The target was a bacterial glycosyltransferase 2-like domain-containing protein.

Target sequence (possibly a single domain): MKIDIIIPVYNESLYIEAFLNDLLREKTSLNSIRKIIIVDDGSKDSTKDIIKNFKDNKIVLISYSVNQGKGYAMRIGLERAKKFQADGVIFIDGDGQHNPKHLAKLIKSLENNSLIFGFRKLTKNTPYFRRLGNIIIKYLFRTFFNIKRHDLLCGFMAIRSELFSKIVWESNDYGVEVEISAIVAKKRISFKEILIDTLYLDAKKGVSLIKAFFIFLKIPYWYFKYNENNQ

Starting nanobody, numbered sequentially along the chain: QVQLVESGGGLVQAGGSLRLSCAASGFDVRYADTHWYRQAPGKEREWVAAISNGRGLTHYADSVKGRFTISRDNAKNTVYLQMNSLKPEDTAVYYCNVFLRGGGGMNDEYWGQGTQVTVSS

Structure prediction before any mutation:
Amino acid sequence: MKIDIIIPVYNESLYIEAFLNDLLREKTSLNSIRKIIIVDDGSKDSTKDIIKNFKDNKIVLISYSVNQGKGYAMRIGLERAKKFQADGVIFIDGDGQHNPKHLAKLIKSLENNSLIFGFRKLTKNTPYFRRLGNIIIKYLFRTFFNIKRHDLLCGFMAIRSELFSKIVWESNDYGVEVEISAIVAKKRISFKEILIDTLYLDAKKGVSLIKAFFIFLKIPYWYFKYNENNQ
Amino acid sequence: QVQLVESGGGLVQAGGSLRLSCAASGFDVRYADTHWYRQAPGKEREWVAAISNGRGLTHYADSVKGRFTISRDNAKNTVYLQMNSLKPEDTAVYYCNVFLRGGGGMNDEYWGQGTQVTVSS
Repeated sequence: MKIDIIIPVYNESLYIEAFLNDLLREKTSLNSIRKIIIVDDGSKDSTKDIIKNFKDNKIVLISYSVNQGKGYAMRIGLERAKKFQADGVIFIDGDGQHNPKHLAKLIKSLENNSLIFGFRKLTKNTPYFRRLGNIIIKYLFRTFFNIKRHDLLCGFMAIRSELFSKIVWESNDYGVEVEISAIVAKKRISFKEILIDTLYLDAKKGVSLIKAFFIFLKIPYWYFKYNENNQ
Repeated sequence: QVQLVESGGGLVQAGGSLRLSCAASGFDVRYADTHWYRQAPGKEREWVAAISNGRGLTHYADSVKGRFTISRDNAKNTVYLQMNSLKPEDTAVYYCNVFLRGGGGMNDEYWGQGTQVTVSS
């Protein structure tokens, strides 16, 4: 099985070097990985230059000058993986929140599953409003789509090639993970969830609630968009 | 409500020093990535320096490395840019930028209004 890793990045100069070093230390997992496709989504800091200094032949850097959004960067990376004729892809955020040690679990699970989502434990360090928001989003999503997910916002996921034409998202920016779950629900695609470690950094006041609210508004839109049995 | 207020800009002679301040309210600076950008007249906005959440990792553009120092005072909820050995080419409006990470693309980005730095020869 030929698996490509897709890493969308934007202004990650503080974290990307340590993350890539940790990723390249996962030697056993990397035996199953053909290419590490890093999509630099218009970074204005030293992110691009840091990535260029890595001399590993698995690393492929795609870069463009204007930020287009995480969902756009994921789509660009997936198109490159299709050109490589990848049998599957693994999406990992390049912000240092996902531990590469979990790659082995995702790779192993792809042997028997076409779609795997990572999910995170919410810790006591997670602000109350974010915890409540996550519960409300999960409940609303379950009401509209009649599936149960532990974590709708985790960007750590794996997809087999037979699903590349079925899971086609329109989002260019945030909310792409929730949209993918909506598509999966309406197309009745089977999936597995895997617990992963993550660092979840608190914002002391409701900064992310505004974006959660806009995702909240998109759930009914995606329900009707994909409800026509052709997505 | 998140607010960022830059201060400390002004006119200074070449070789001089200034300290810019980015005072934050509505969030704790310990949990945000903070960047300084600058924009000279007629030029694109240019990244200058960054300090990470929690750990305080720092990174600098090559053009300012060794001359500028970014730091954070958690008690005052403020990030500083100490600018030494200033050159006329450092003349620009300096902007504070904050990035609060939420996972799943739930990140929030905020900008200050900027503070003018003018370095005369």

All structures and effects on binding were computed rather than measured, and may be mistaken.

The first variant carried L100G, in CDR3 of the binder, where the leucine had no consistent contact with the target. Predicted affinity fell sharply, and the starting design remained the baseline. No reliable binding pose emerged. The leucine may have supported the shape of the loop, which a flexible glycine would hold less well.

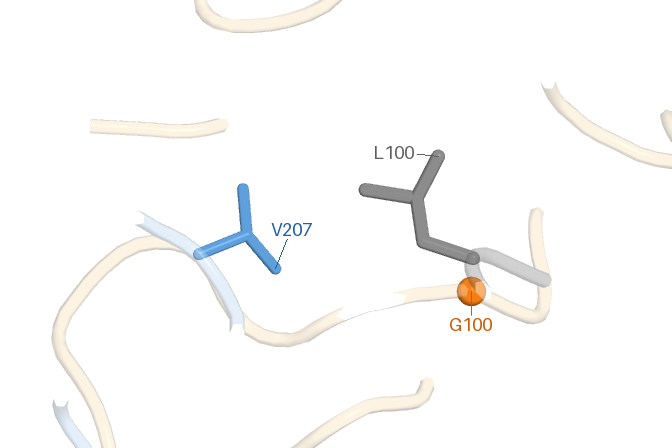
L100G is overlaid on the baseline pose near target V207, with the old side chain in gray, the new residue in orange and target residues in blue. Throughout, dashed lines are the polar contacts of just the one model drawn; the text counts only contacts that most of the models share.

Y31N replaced a CDR1 tyrosine that rested against target D202 and K204. Predicted affinity was essentially unchanged, and the mutation was not kept. The asparagine only grazed target K204, while binder R101 traded its contact with target D95 for a hydrogen bond to the backbone of target N11. The aromatic ring appeared dispensable in this background.

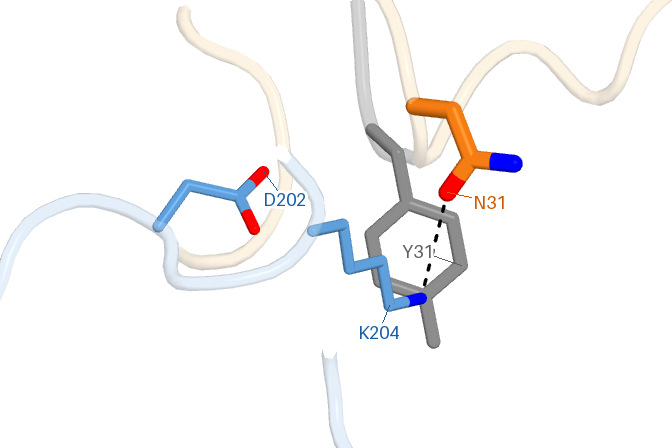
Y31N is shown with target D202 and K204.

G105D put an acidic side chain on a CDR3 glycine that lightly touched target K70 and Y174. The variant ranked far lower than the baseline and could not be placed on the target with confidence. Despite the nearby lysine, the site may have been too tight for aspartate, or unable to compensate for burying its charge.

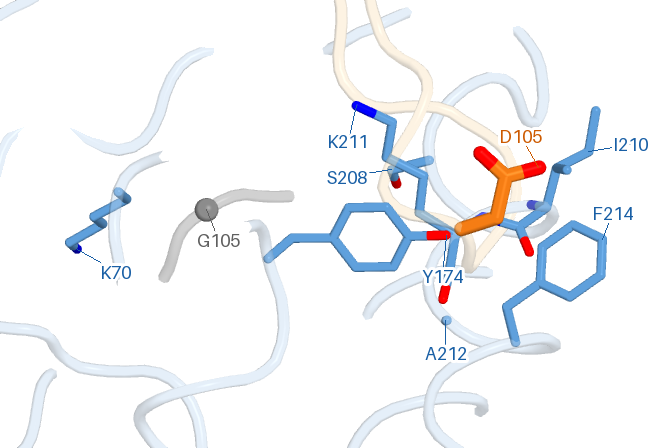
G105D is overlaid on the baseline pose among target K70, Y174, S208 and K211.

Y31L and E109D were made together, replacing the CDR1 tyrosine beside target D202 and K204 and shortening a CDR3 glutamate with no persistent target contact. Predicted affinity decreased. There was no dependable pose to explain the loss, and the effects of the two mutations could not be separated.

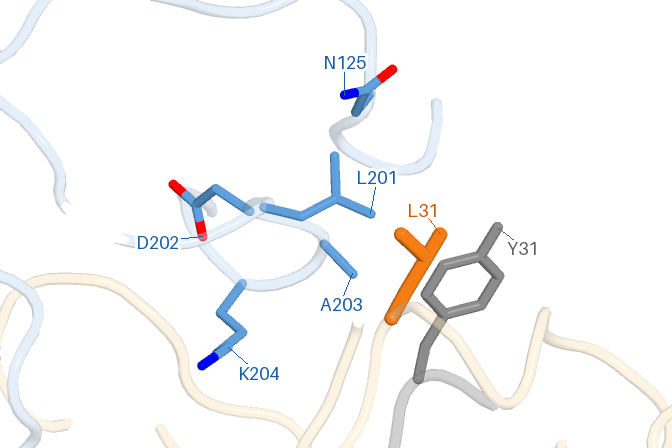
Y31L is shown with target L201, D202, A203 and K204.

G102S and G105F changed two CDR3 glycines, the first without stable target contact and the second just reaching target K70 and Y174. A large fall in predicted affinity followed, and the binding pose was uncertain. Crowding by the phenyl ring or the loss of backbone conformations open to glycine could have been responsible.

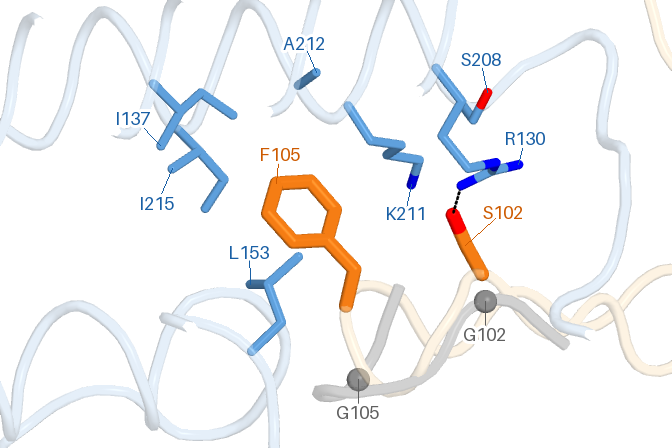
G102S and G105F are shown with target R130, L153, K211 and I215.

I51P introduced proline into CDR2, at an isoleucine that only brushed target L14. This variant ranked far lower and gave no convincing pose. Proline restricts the backbone and lacks an amide hydrogen, so it may have distorted the strand that held binder A50 and S52 against target L14.

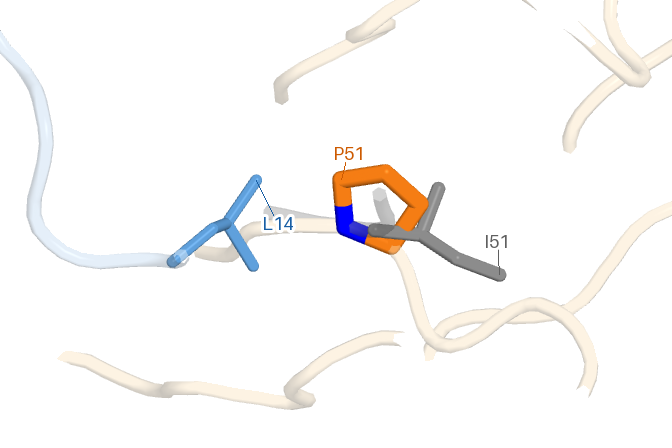
I51P is overlaid on the baseline pose beside target L14.

N53D turned a CDR2 asparagine, hydrogen-bonded to target Y15, into an acid of nearly the same shape. Predicted affinity rose, and this variant became the baseline. The aspartate formed a salt bridge with target K205, and binder Y37 and L57 gained contacts with target K44 and Y15, respectively. Pairing with the lysine, without added bulk, probably outweighed the lost hydrogen bond.

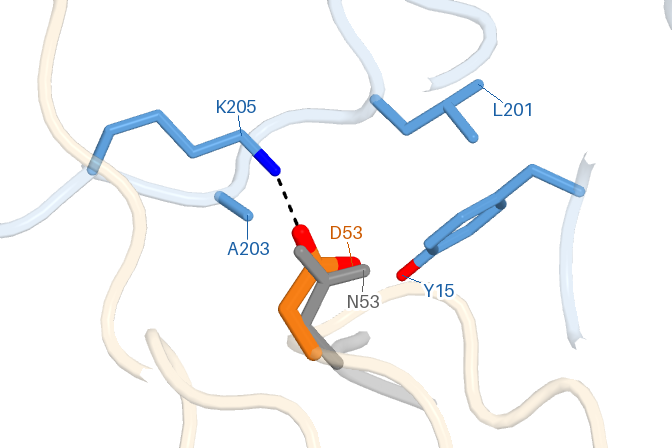
N53D is shown with target Y15, L201, A203 and K205.

N107Q lengthened a CDR3 residue whose backbone was hydrogen-bonded to target K211. The variant ranked lower than the new baseline. The backbone bond survived, and binder F99 even gained a contact with target N11, so the contacts did not account for the decline.

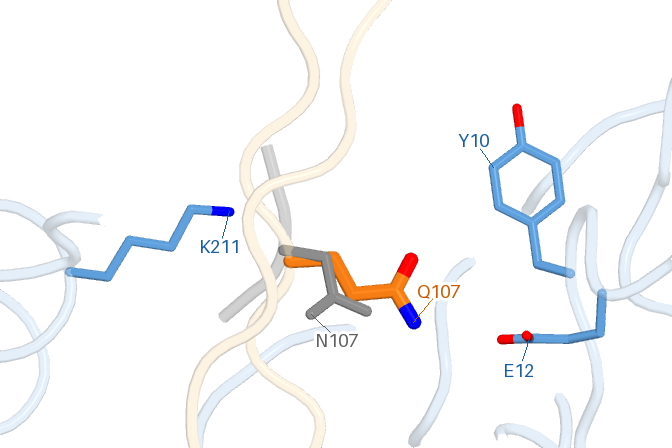
N107Q is shown with target Y10, E12 and K211.

G105S placed a small hydroxyl-bearing side chain on the CDR3 glycine, which now lay in faint contact with target K70, D173 and Y174. Predicted affinity increased, and G105S joined N53D in the baseline. The serine nestled against target K70 and Y174, hydrogen-bonded to the backbone of target G175, and bonded to target E177 through both its side chain and its backbone. Elsewhere, binder Y37 recovered a hydrogen bond to target N11, binder D108 gained a salt bridge with target R130, and binder W47 lost contact with target S46. Serine seemed small and polar enough to suit this site, where the nearby glutamate might also have repelled the aspartate tried earlier.

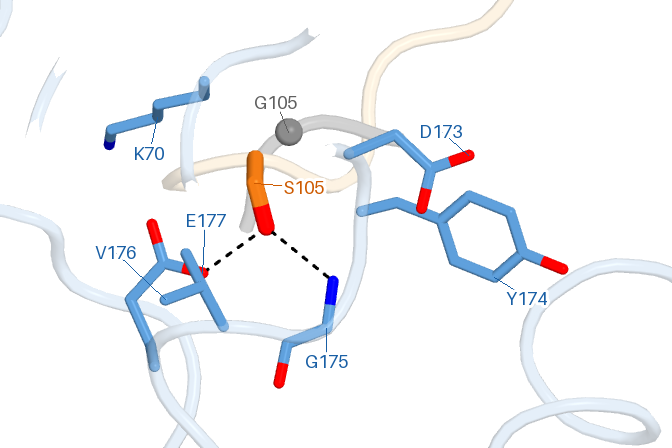
G105S is shown with target K70, Y174, G175 and E177.

Y31K and S105N altered the CDR1 tyrosine, now against target L201 and K204, and the CDR3 serine bonded to target G175 and E177. Together they produced a steep decrease in predicted affinity. The lysine found no lasting partner, and the asparagine touched target K70 but made none of the serine's hydrogen bonds. Binder R101 also lost a salt bridge with target D95, and binder M106 and D108 lost packing with target L153 and K211, respectively. A poor fit of the larger amide may have unsettled CDR3, although Y31K could have contributed.

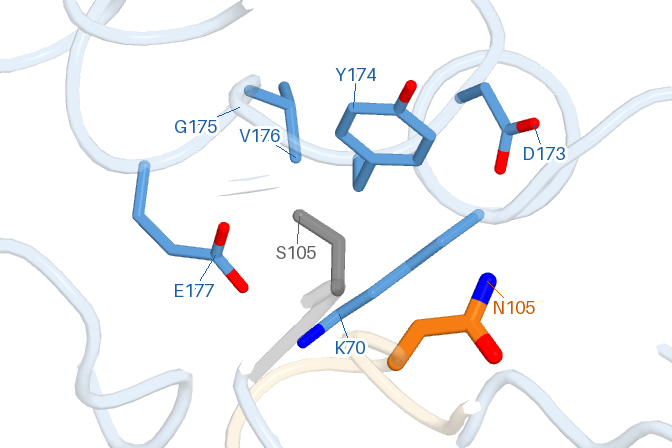
S105N is shown with target K70, Y174, G175 and E177.

R30Y and H59Q replaced a CDR1 arginine that had no regular target contact and a CDR2 histidine that skimmed target S13, L14, S46 and I50. The variant ranked higher, and both mutations entered the baseline. The glutamine lay against target S13 and L14 and hydrogen-bonded to the S13 backbone, whereas the tyrosine only just reached target L201. Binder W47 gained contact with target K44, and binder D108 lost packing with target K211. The flexible amide's reach to the target backbone offered a plausible explanation, but neither mutation was tested alone.

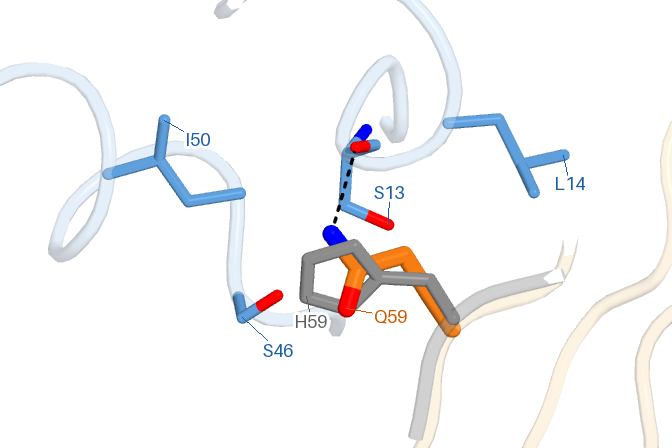
H59Q is shown with target S13, L14, S46 and I50.

Y31V and D53S exchanged the CDR1 tyrosine beside target L201 and K204 and the CDR2 aspartate that touched target L201 and paired with target K205. Predicted affinity fell markedly. The valine contacted target K205 and bonded to it through its own backbone, but the serine merely grazed target Y15. Binder W47, L57 and R101 lost packing with target K44, Y15 and D95, respectively. Removal of the salt bridge was a likely cause, consistent with the earlier gain from N53D, though the valine's share was unknown.

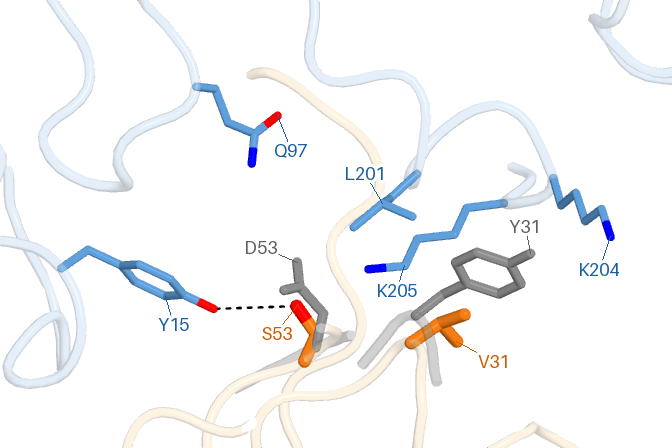
Y31V and D53S are shown with target Y15, L201, K204 and K205.

S52R and G104K introduced long, basic side chains at a CDR2 serine lying against target L14 and Y15 and at a CDR3 glycine joined to target L153 by a hydrogen bond between backbones. The variant ranked far below the baseline, with no trustworthy pose. Both original residues were small and close to the target, so either replacement could have caused a clash.

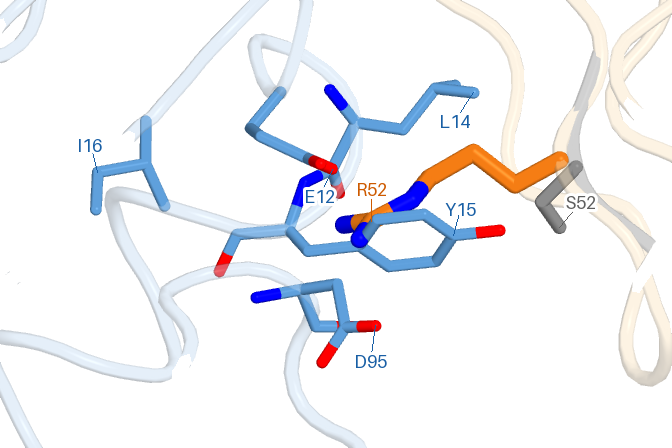
S52R is overlaid on the baseline pose among target E12, L14, Y15 and D95.

R55K kept the positive charge of a CDR2 arginine that lay against target Y15 and Y200. Predicted affinity decreased. The lysine made no sustained target contact, and binder L57 also parted from target Y15. Charge alone appeared insufficient, perhaps because the flat guanidinium group of arginine suits aromatic rings better than the amine of lysine does.

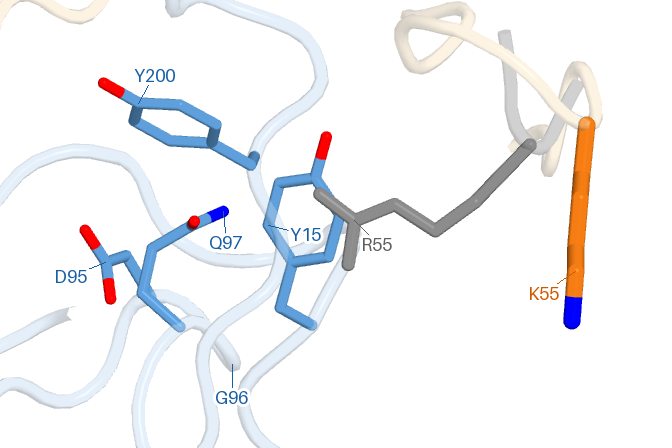
R55K is shown with target Y15, D95, Q97 and Y200.

S52V and M106F replaced the CDR2 serine next to target L14 and Y15 and a CDR3 methionine lodged among target L153, Y174, V207, K211 and I215. Predicted affinity fell steeply, and no pose could be assigned with confidence. The branched valine may have crowded its site, or the rigid ring may have failed to fit where the flexible methionine did. Neither mutation could be singled out.

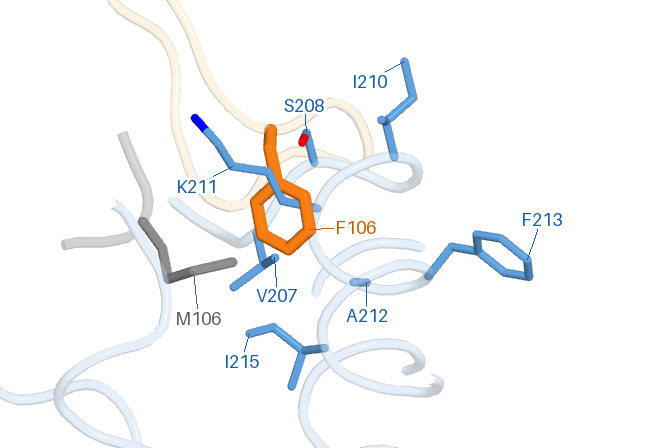
M106F is overlaid on the baseline pose among target V207, K211 and I215.

G102M added a long hydrophobic side chain to a CDR3 glycine in marginal contact with target L153, G206 and V207. This variant ranked lower. The methionine reached target R130 and V207, and binder R101 gained contact with target Y15. However, binder M106 lost target V207, binder W47 lost target K44, and binder Q59 lost its hydrogen bond to target S13. Making room for methionine seemed to cost more than its contacts returned.

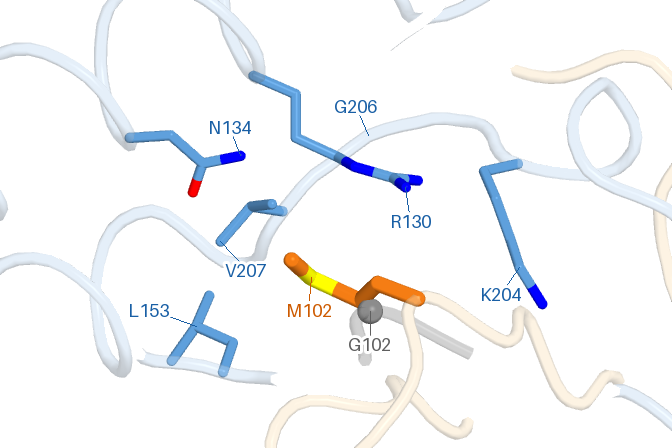
G102M is shown with target R130, L153, G206 and V207.

R55L substituted a shorter, nonpolar side chain for the CDR2 arginine resting on target Y15 and Y200. There was a large decrease in predicted affinity. The nanobody adopted a different pose, in which the leucine touched target L209. Together with R55K, this suggested that arginine's contact with the two tyrosines helped to orient the binder.

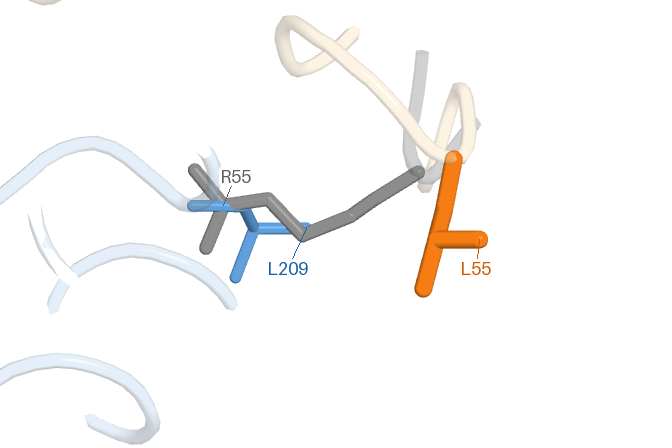
R55L is shown near target L209, with the baseline binder overlaid on the variant's pose.

The best design carried R30Y, N53D, H59Q and G105S. It ranked far higher than the starting nanobody, and its interface was predicted with confidence.

Final sequence: QVQLVESGGGLVQAGGSLRLSCAASGFDVYYADTHWYRQAPGKEREWVAAISDGRGLTQYADSVKGRFTISRDNAKNTVYLQMNSLKPEDTAVYYCNVFLRGGGSMNDEYWGQGTQVTVSS

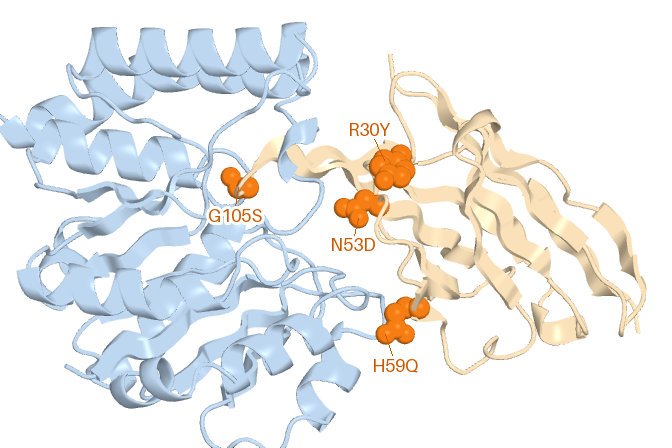
The final complex is shown with the target in pale blue, the binder in pale orange and the side chains introduced by R30Y, N53D, H59Q and G105S as orange spheres.

Overall, the predictions favored polar side chains that met a specific partner with little added bulk. The clearest were aspartate at binder position 53, paired with target K205, and serine at 105, bonded to target G175 and E177. Glutamine at 59, reaching the backbone of target S13, was also favored, though tested only together with tyrosine at 30.

The rest of the modelled interface lay largely in two patches. Binder D33, A50, S52, R55 and L57 gathered around target L14 and Y15, with arginine preferred at 55 and, apparently, a small residue at 52. In CDR3, binder R101 and D108 supplied opposite charges for target E12 and D95 and for target K211, respectively, binder G104 and N107 made backbone hydrogen bonds, and binder M106 offered a flexible hydrophobic chain. Binder Y31, Y37 and W47 added further contacts, although position 31 tolerated asparagine in the starting design.

The predictions disfavored proline at binder position 51, lysine or leucine at 55, glycine at 100, methionine at 102, aspartate at 105 and glutamine at 107. Less directly, the paired mutations argued against removing the charge at 53, against anything larger than serine at 52 or 105, and against added bulk at 104 or 106.